Side-chain changes in a minibinder against a Bacteroidota glutaminyl-peptide cyclotransferase

The target is a glutaminyl-peptide cyclotransferase from Bacteroidota, and the sequence used may be one domain of the protein. The site is made mostly of loops, with neighbouring strands, and mixes aromatic and aliphatic side chains with serines and charged residues.

Target sequence: MLIYSDVVPKKYGYKVIHSYPHDREAFTQGLFYDKGSLFEGTGQESGSSLREVELETGKVLRQLNLSSSLFGEGITLYGEKIYQVTWTSKVGFVYDKSTFKLINKIYYQTQGWGLTTIKDQIVMSDGSNVIYFFEPETFTVVSRIEVYNNREKVDSLNELEYINGEIWANIWMSDRIARIDPASGKVLGYIDLKGILPESEQNHDTDVLNGIAYDQDGGRIFITGKKWPKLYEIRLIE

Starting binder, a helical minibinder of 79 residues: MTEEKKQIRYELYNILKELYSMKYEVLVASPAFDLLFENMFDNDFDDGELLAEIAPELYEKRKIIEAQIKETQALIRSL

Here is the predicted structure of the unmutated complex.
């Protein structure tokens, strides 16, 4: 059936190159890598926060707590500013990267889920099959795409990362990441991460796969999940 | 997880979504919202303590919402 896309998505496996400690209390909603550090946005009752995390140790180097009235969601870097959205409040925040001080508030009309940056635009998912593109200074919608594969609309888009010309998206409550063409919304491929966190490392609080970071200089891909004890460096297998 | 359990999980997450929206609306309804908002990013500031002092009826509503969030999260974990 070709009513959505003429592209049959490629299927990718993975190979774990390295694993790193991850705070088992972190309900990961956003992740990015910059200049040797991971930056992480967290939600849920354990505390919504913005964190800078040392990759090798999982040590939290800096943490800004959000009010318990906010549920923190995705984060991204634009220049020297960190953007963070919230799940249901339709308000987000812009922080100075170096100080974690609040610079500005941003407003949007949907739920906030995943966040990434493509050149001079902020890119957001809202748990639907739609991805919104924003002008960063005014936070106005400049365009949107609908994500689909060759059979259906691809719903439940969660954490986002921009990697080598593609949007990579966690799919909520799925072990897959969708690789999406940002111009057309067509799914180019799926990465199957089933089994990456062994059952022996899971407990009753362990939640879904979520969180993608990319070290562009090193070509390293980092994957984690909500309340996971590990963050994984992976390589794709075709 | 069975298809029935997956559907129950979706429904519980929708309830949780509404509860968190209500929790934020309690903060927005505070007569001192701007003050609360200015300080809510200070790790030493407790907006619940301030809310309890300046708007005790809103604080009681917040406590009820927080209890329902906790109960809903426990149900999700039990699936």
């Amino acid at each position: 059936m070709l009513i959505y896309s003429d592209v049959v998505p490629k299927k990718y496996g993975y190979k774990v190159i390295h694993s790193y400690p991850h705070d088992r209390e972190a309900f990961t909603q956003g992740l990015f890598y910059d200049k040797g550090s991971l930056f992480e946005g967290t939600g849920q009752e354990s505390g919504s926060s913005l964190r800078e995390v040392e990759l090798e140790t999982g040590k939290v180097l800096r943490q800004l707590n959000l009010s318990s009235s906010l549920f923190g969601e995705g984060i991204t870097l634009y220049g020297e500013k960190i953007y963070q959205v919230t799940w249901t409040s339709k308000v987000g925040f812009v922080y100075d990267k170096s100080t974690f001080k609040l610079i500005n508030k941003i407003y949007y009309q949907t739920q906030g889920w995943g966040l990434t940056t493509i050149k001079d635009q902020i890119v957001m998912s809202d748990g639907s099959n739609v991805i919104y593109f924003f002008e960063p200074e005014t936070f106005t919608v400049v365009s949107r795409i609908e994500v689909y594969n060759n059979r259906e609309k691809v719903d439940s888009l969660n954490e986002l990362e921009y990697i080598n010309g593609e949007i990579w998206a966690n799919i909520w409550m799925s072990d897959r990441i969708a690789r999406i063409d940002p111009a057309s919304g067509k799914v180019l491929g799926y990465i199957d991460l089933k089994g990456i966190l062994p059952e022996s490392e899971q407990n009753h609080d362990t939640d879904v796969l979520n969180g993608i970071a990319y070290d562009q200089d090193g070509g390293r891909i980092f994957i984690t999940g909500k309340k996971w004890p590990k963050l994984y460096e992976i390589r794709l297998i075709e | 997880m069975t298809e029935e359990k997956k559907q129950i999980r979706y429904e519980l997450y929708n309830i949780l979504k509404e509860l968190y929206s209500m929790k934020y609306e309690v903060l927005v309804a505070s007569p001192a919202f701007d003050l609360l908002f200015e300080n809510m990013f200070d790790n030493d500031f407790d907006d619940g303590e301030l809310l309890a002092e300046i708007a005790p009826e809103l604080y009681e509503k917040r406590k009820i919402i927080e209890a329902q969030i906790k109960e809903t999260q426990a149900l999700i974990r039990s699936l």

All structures and binding effects described here are predicted by computation, and none has been measured.

In the starting model, binder helix 1 runs from target W172 and M173, past W87 and F71, to the target loop holding S67, S68, S69 and L70. Helix 2 and the loop after it cover the strands around target F93, while helices 3 and 4 offer hydrogen bonds to the serine loop. A script chooses the changes and applies them to the template, meaning the best design so far.

Design 1 makes the change R62L in helix 4, where the arginine hydrogen-bonds to target S68. The change is predicted to be damaging, and the starting binder remains the template. The variant cannot be placed reliably on the target, so its contacts are unknown. Leucine has no polar group to offer the serine, which may account for the loss.

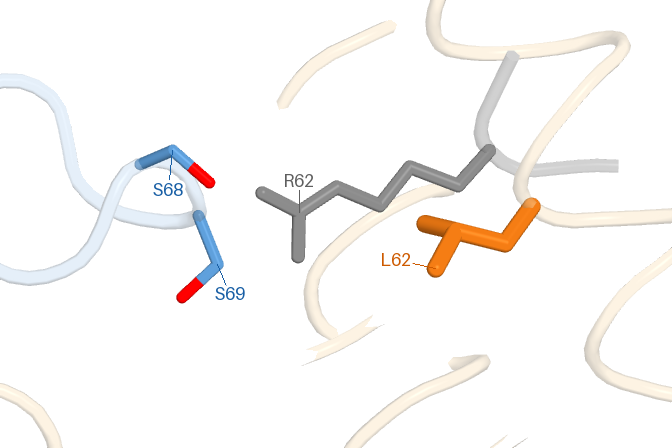
R62L beside target S68 and S69, with the old side chain in gray, the new one in orange and target residues in blue. These views use one predicted model apiece and draw its polar contacts as dashes; the discussion ignores those that don't recur across predictions.

Design 2 is Y24M+R62Q. Binder Y24, in helix 1, rests against target L70 and S89, and R62 has its bond to target S68. The result is a poorer predicted binder and is set aside. The model settles on no dependable arrangement of the complex. Losing the ring, shortening the hydrogen-bond donor, or both could be responsible.

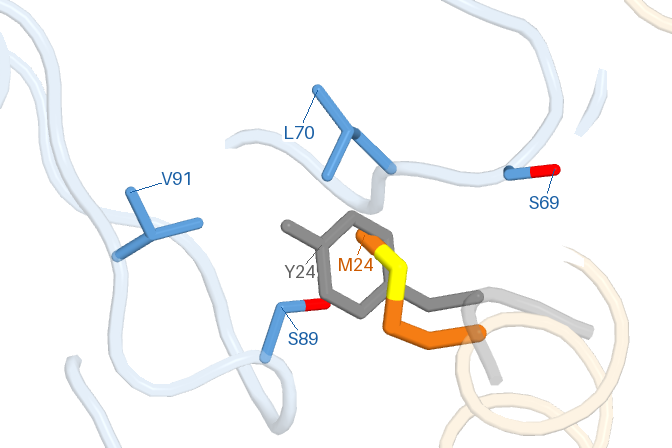
Y24M with target S69, L70, S89 and V91.

Design 3, N14D+Y24F, alters helix 1 at an asparagine with no lasting target contact and at the tyrosine lying against target L70 and S89. The pair is predicted to be advantageous and enters the template. Binder F24 keeps the same partners, D14 still has none, and Q73 in helix 4 now touches target E45. A ring without a hydroxyl may suit the surface beside target L70, but the two changes are not tested apart, so neither can take the credit.

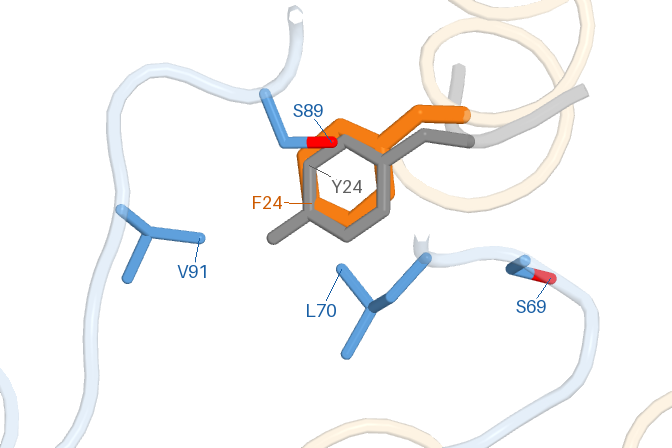
Y24F with target S69, L70, S89 and V91.

Design 4 uses Y20F to remove the hydroxyl from a helix 1 tyrosine that sits against target F71 and W87. This is predicted to be tolerated, with no clear gain, so the template keeps Y20. The phenylalanine holds both aromatic contacts and also reaches target Q44, while binder Q73 leaves target E45. The hydroxyl appears to contribute little here.

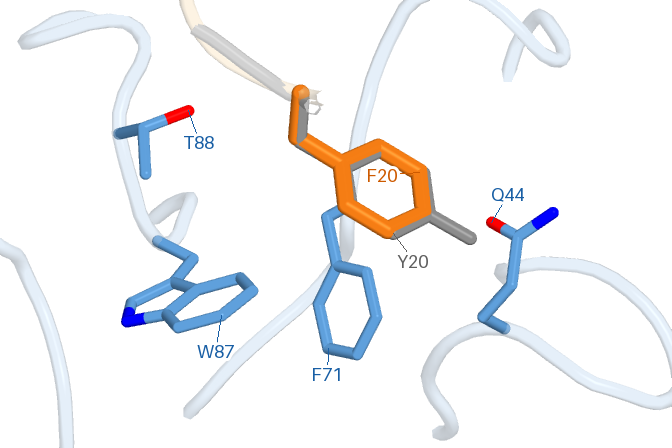
Y20F among target Q44, F71, W87 and T88.

Design 5 carries R62T, replacing an arginine that in the current template hydrogen-bonds to target S68 and S69. It is a poorer predicted binder, and R62 stays. Threonine makes no persistent contact with the target. Binder D47 also loses its bond to target S69, and Q73 its contact with target E45. Polarity alone seems insufficient, probably because reaching the serine loop takes a long side chain.

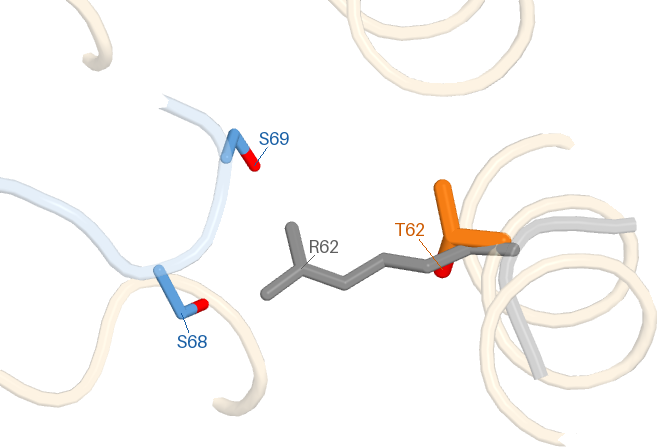
R62T beside target S68 and S69.

Design 6 is F37D+N43R. Binder F37, in helix 2, lies against target F93 and K105, and N43, in the following loop, only grazes target N65. Together the changes are predicted to be damaging, and neither is kept. Binder D37 forms a salt bridge with target K105, R43 remains at the margin, and D47 gains a hydrogen bond to target S68. The new polar contacts plausibly fail to repay the lost packing against target F93, though N43R may share the blame.

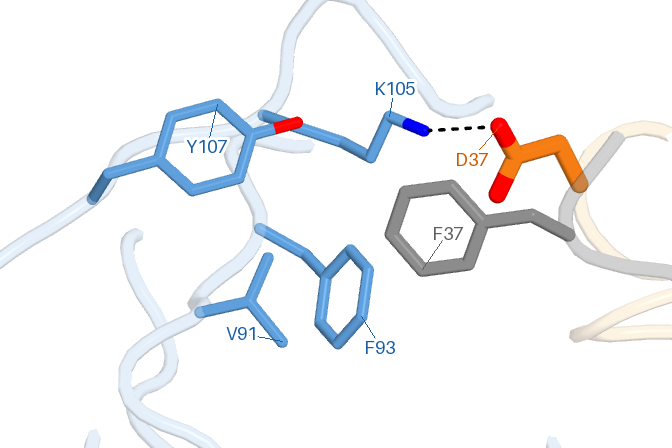
F37D with target V91, F93, K105 and Y107.

Design 7, F24Q+N43S, replaces the ring that meets target L70 and S89 along with the asparagine that brushes target N65. This is a far poorer predicted binder, and the template stands. No trustworthy model of the complex emerges. A polar amide is likely a bad substitute for a ring beside a leucine, although its effect cannot be separated from that of N43S.

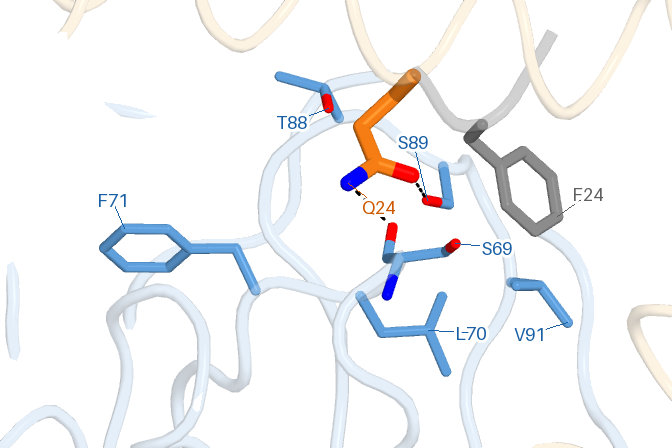
F24Q with target S69, L70, F71, T88, S89 and V91.

Design 8 makes the change Y20W, at the tyrosine facing target F71 and W87. It is a better predicted binder and becomes the template. Tryptophan retains both aromatic partners and adds target L70, while binder K23 stops leaning on target S69. The larger ring system probably covers this hydrophobic patch more fully than tyrosine or phenylalanine can.

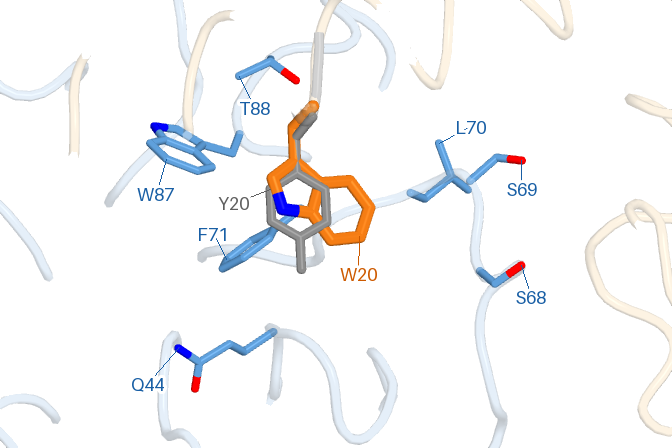
Y20W among target residues including L70, F71 and W87.

Design 9 places F41M in the loop after helix 2, where the phenylalanine nestles among target L66, F93, Y95 and L102. The change is predicted to be tolerated but is not carried forward. Methionine loses target Y95 and keeps the others, suggesting that a flexible hydrophobic side chain can do much of the ring's work.

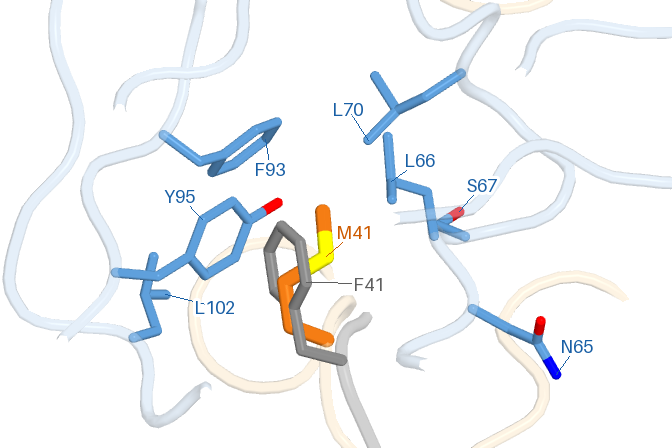
F41M with target residues including L66, F93, Y95 and L102.

Design 10 is K17L, at a helix 1 lysine that lies along target W87, T88 and Q111. Leucine is predicted to be damaging, so the template is unchanged. It touches the same residues, while binder Y13 gains contact with target W87, and binder W20 with target S69 and T88. These contacts do not explain the result. One possibility is that a bulky, branched side chain fits awkwardly here.

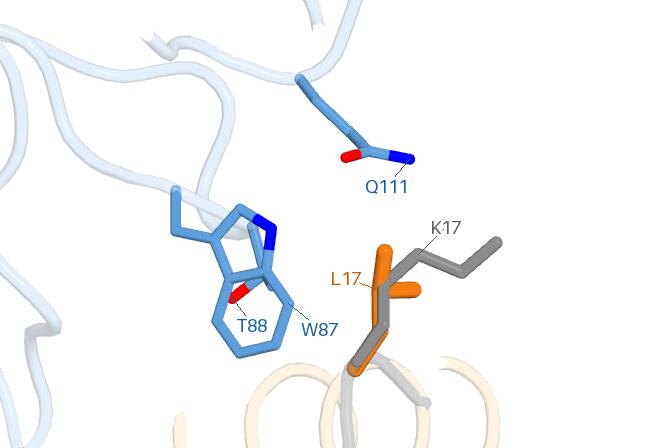
K17L beside target W87, T88 and Q111.

Design 11 is K17G, at the same lysine along target W87, T88 and Q111. Glycine is predicted to be advantageous and joins the template. It only skims target W87 and T88, and binder W20 gains contact with target S69. That contact also appears with leucine, so it is unlikely to be the whole reason. Removing bulk may let helix 1 sit more comfortably against the target, outweighing glycine's usual cost to helix stability.

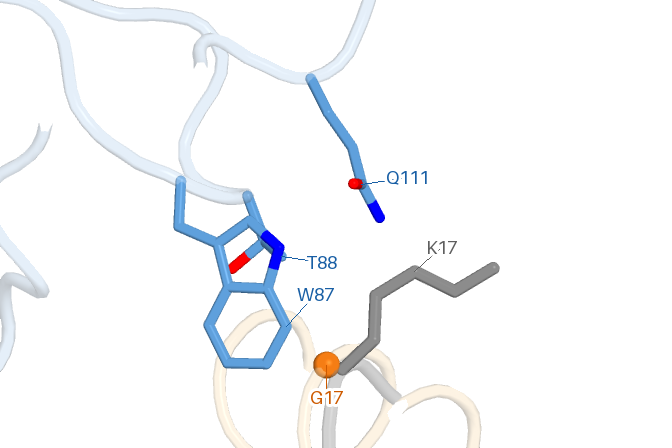
K17G beside target W87, T88 and Q111.

Design 12 introduces Q73R in helix 4, where the glutamine touches and hydrogen-bonds to target E45. Predicted binding is about the same, and Q73 stays. Arginine keeps the contact and forms a salt bridge in place of the hydrogen bond. The added attraction may be offset by the cost of drawing charged groups out of water.

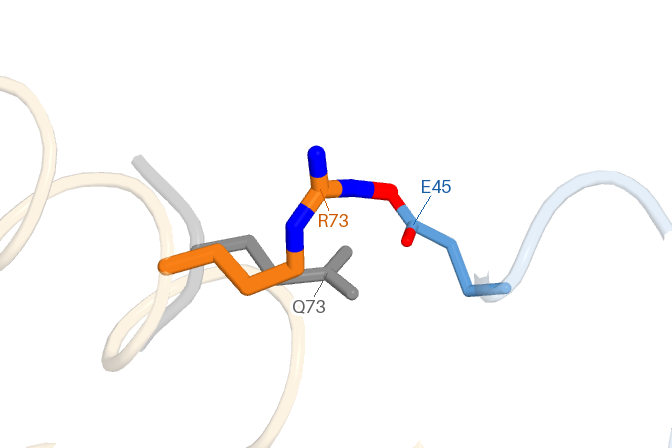
Q73R beside target E45.

Design 13 makes the change R77K, one helical turn further on, where the arginine forms a salt bridge with target E45. The swap is predicted to be tolerated and leaves the template as it is. Lysine pairs with target D205 instead, and binder Q73 no longer rests on target E45. Trading one acidic partner for another appears to be an even exchange.

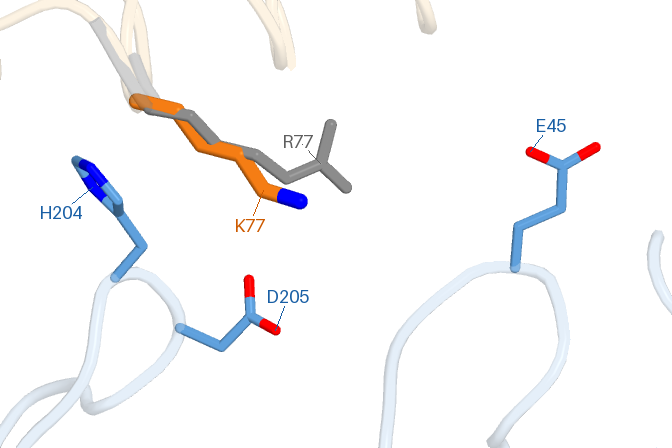
R77K with target E45, H204 and D205.

Design 14, Y10W+F24L, changes two rings on helix 1. Binder Y10 lies against target W172 and M173, and F24 against target L70 and S89. The combination is predicted to be severely damaging and is dropped. Binder W10 keeps target W172 but exchanges M173 for S156, and L24 touches only target S89. Elsewhere, binder S21 loses a backbone hydrogen bond to target T88 and F37 loses target V91, while M40 gains a backbone bond with target S67. The lost hydrophobic contacts and the scattered shifts suggest a less well seated binder, which either change could cause.

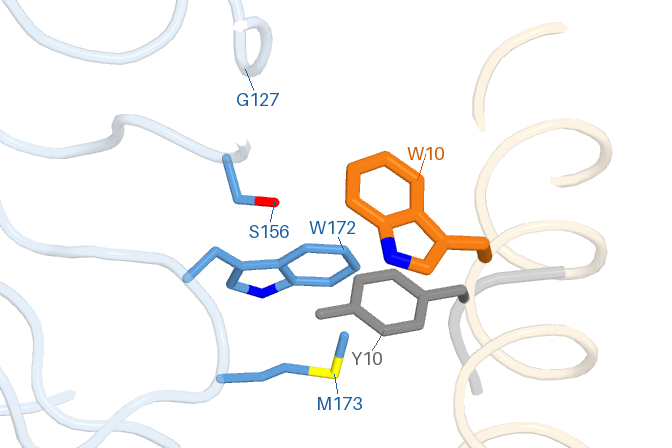
Y10W with target G127, S156, W172 and M173.

Design 15 is W20Y+R77N. Binder W20 spreads across target E45, S69, L70, F71 and W87, and R77 pairs with target E45. The design is a poorer predicted binder, so both residues are retained. Tyrosine gives up target S69 and L70 but hydrogen-bonds to the backbone of E45, and asparagine scarcely reaches target H204. Around target E45, binder K23 gains a salt bridge, Q73 loses its packing, and E66 brings a like charge close. A cost from the smaller ring would agree with design 8, though R77N may contribute too.

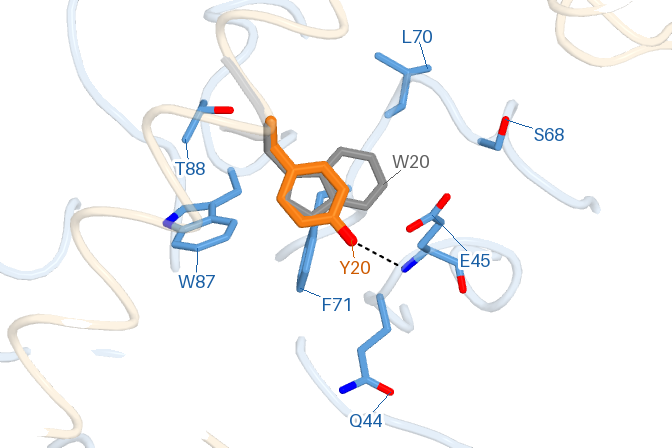
W20Y among target residues including E45, L70, F71 and W87.

Design 16 carries M40V in helix 2, where methionine contacts target S67 and L70. It is a comparable predicted binder, and M40 remains. Valine no longer reaches target L70, but it stays against S67 and the two backbones form a hydrogen bond. The loss and gain may roughly cancel.

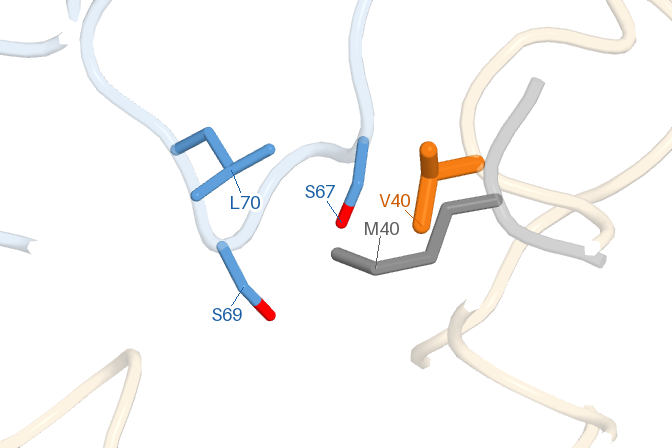
M40V with target S67, S69 and L70.

Design 17 makes the change G17S, at the glycine that lightly touches target W87 and T88. Serine is predicted to be tolerated, and the template keeps glycine. The short side chain settles against target W87. Set beside lysine and leucine, this suggests that small size is what suits the position.

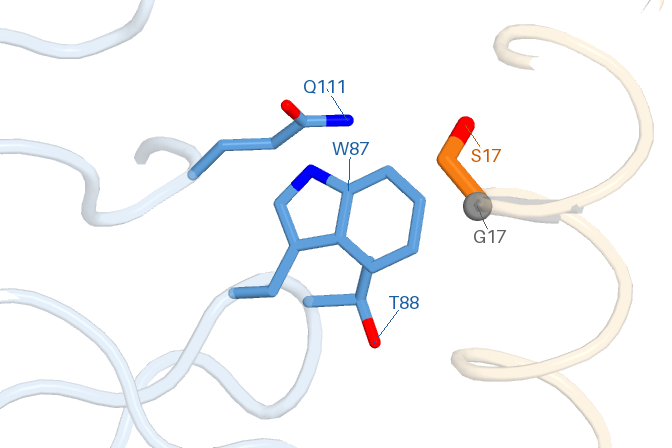
G17S beside target W87, T88 and Q111.

The best design overall is design 11, which carries N14D+K17G+Y20W+Y24F. It is a far better predicted binder than the start, and its interface is modelled with confidence.

Final sequence: MTEEKKQIRYELYDILGELWSMKFEVLVASPAFDLLFENMFDNDFDDGELLAEIAPELYEKRKIIEAQIKETQALIRSL

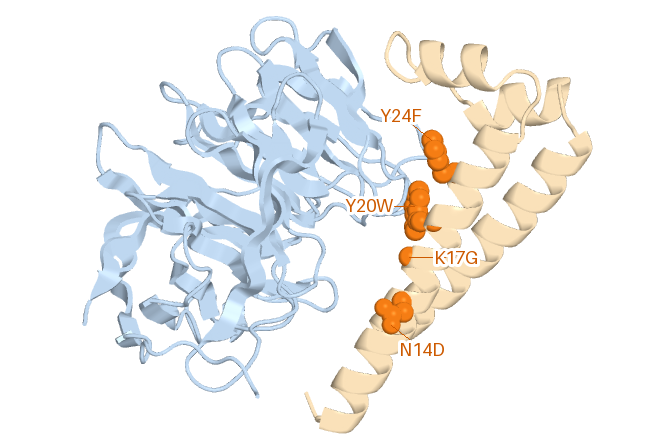
The whole final complex, with the target in pale blue, the binder in pale orange and the side chains that differ from the start as orange spheres.

Against this target, the predictions favor an aromatic face on binder helix 1. Tryptophan is preferred at position 20, where it spans target L70, F71 and W87, with a small residue, glycine or serine, one turn away at 17. Phenylalanine at 24, against target L70 and S89, is the best supported choice, although that position is only ever changed along with another. At the other end of the modelled interface, binder R9, Y10 and Y13 cover the area around target W172, M173 and D207, but none is tested alone.

Beyond helix 1, the predictions favor arginine at binder position 62, which joins D47 in hydrogen-bonding to the target's serine loop, and hydrophobic side chains at 37 and 41 over target F93. They allow methionine at 41, valine at 40, arginine at 73 and lysine at 77, each without clear benefit. They argue against shorter side chains at 62, bulk at 17 and, on the evidence of paired changes, removing the ring at 24 or 37. A new salt bridge or an extra contact is not by itself a sign of better predicted binding.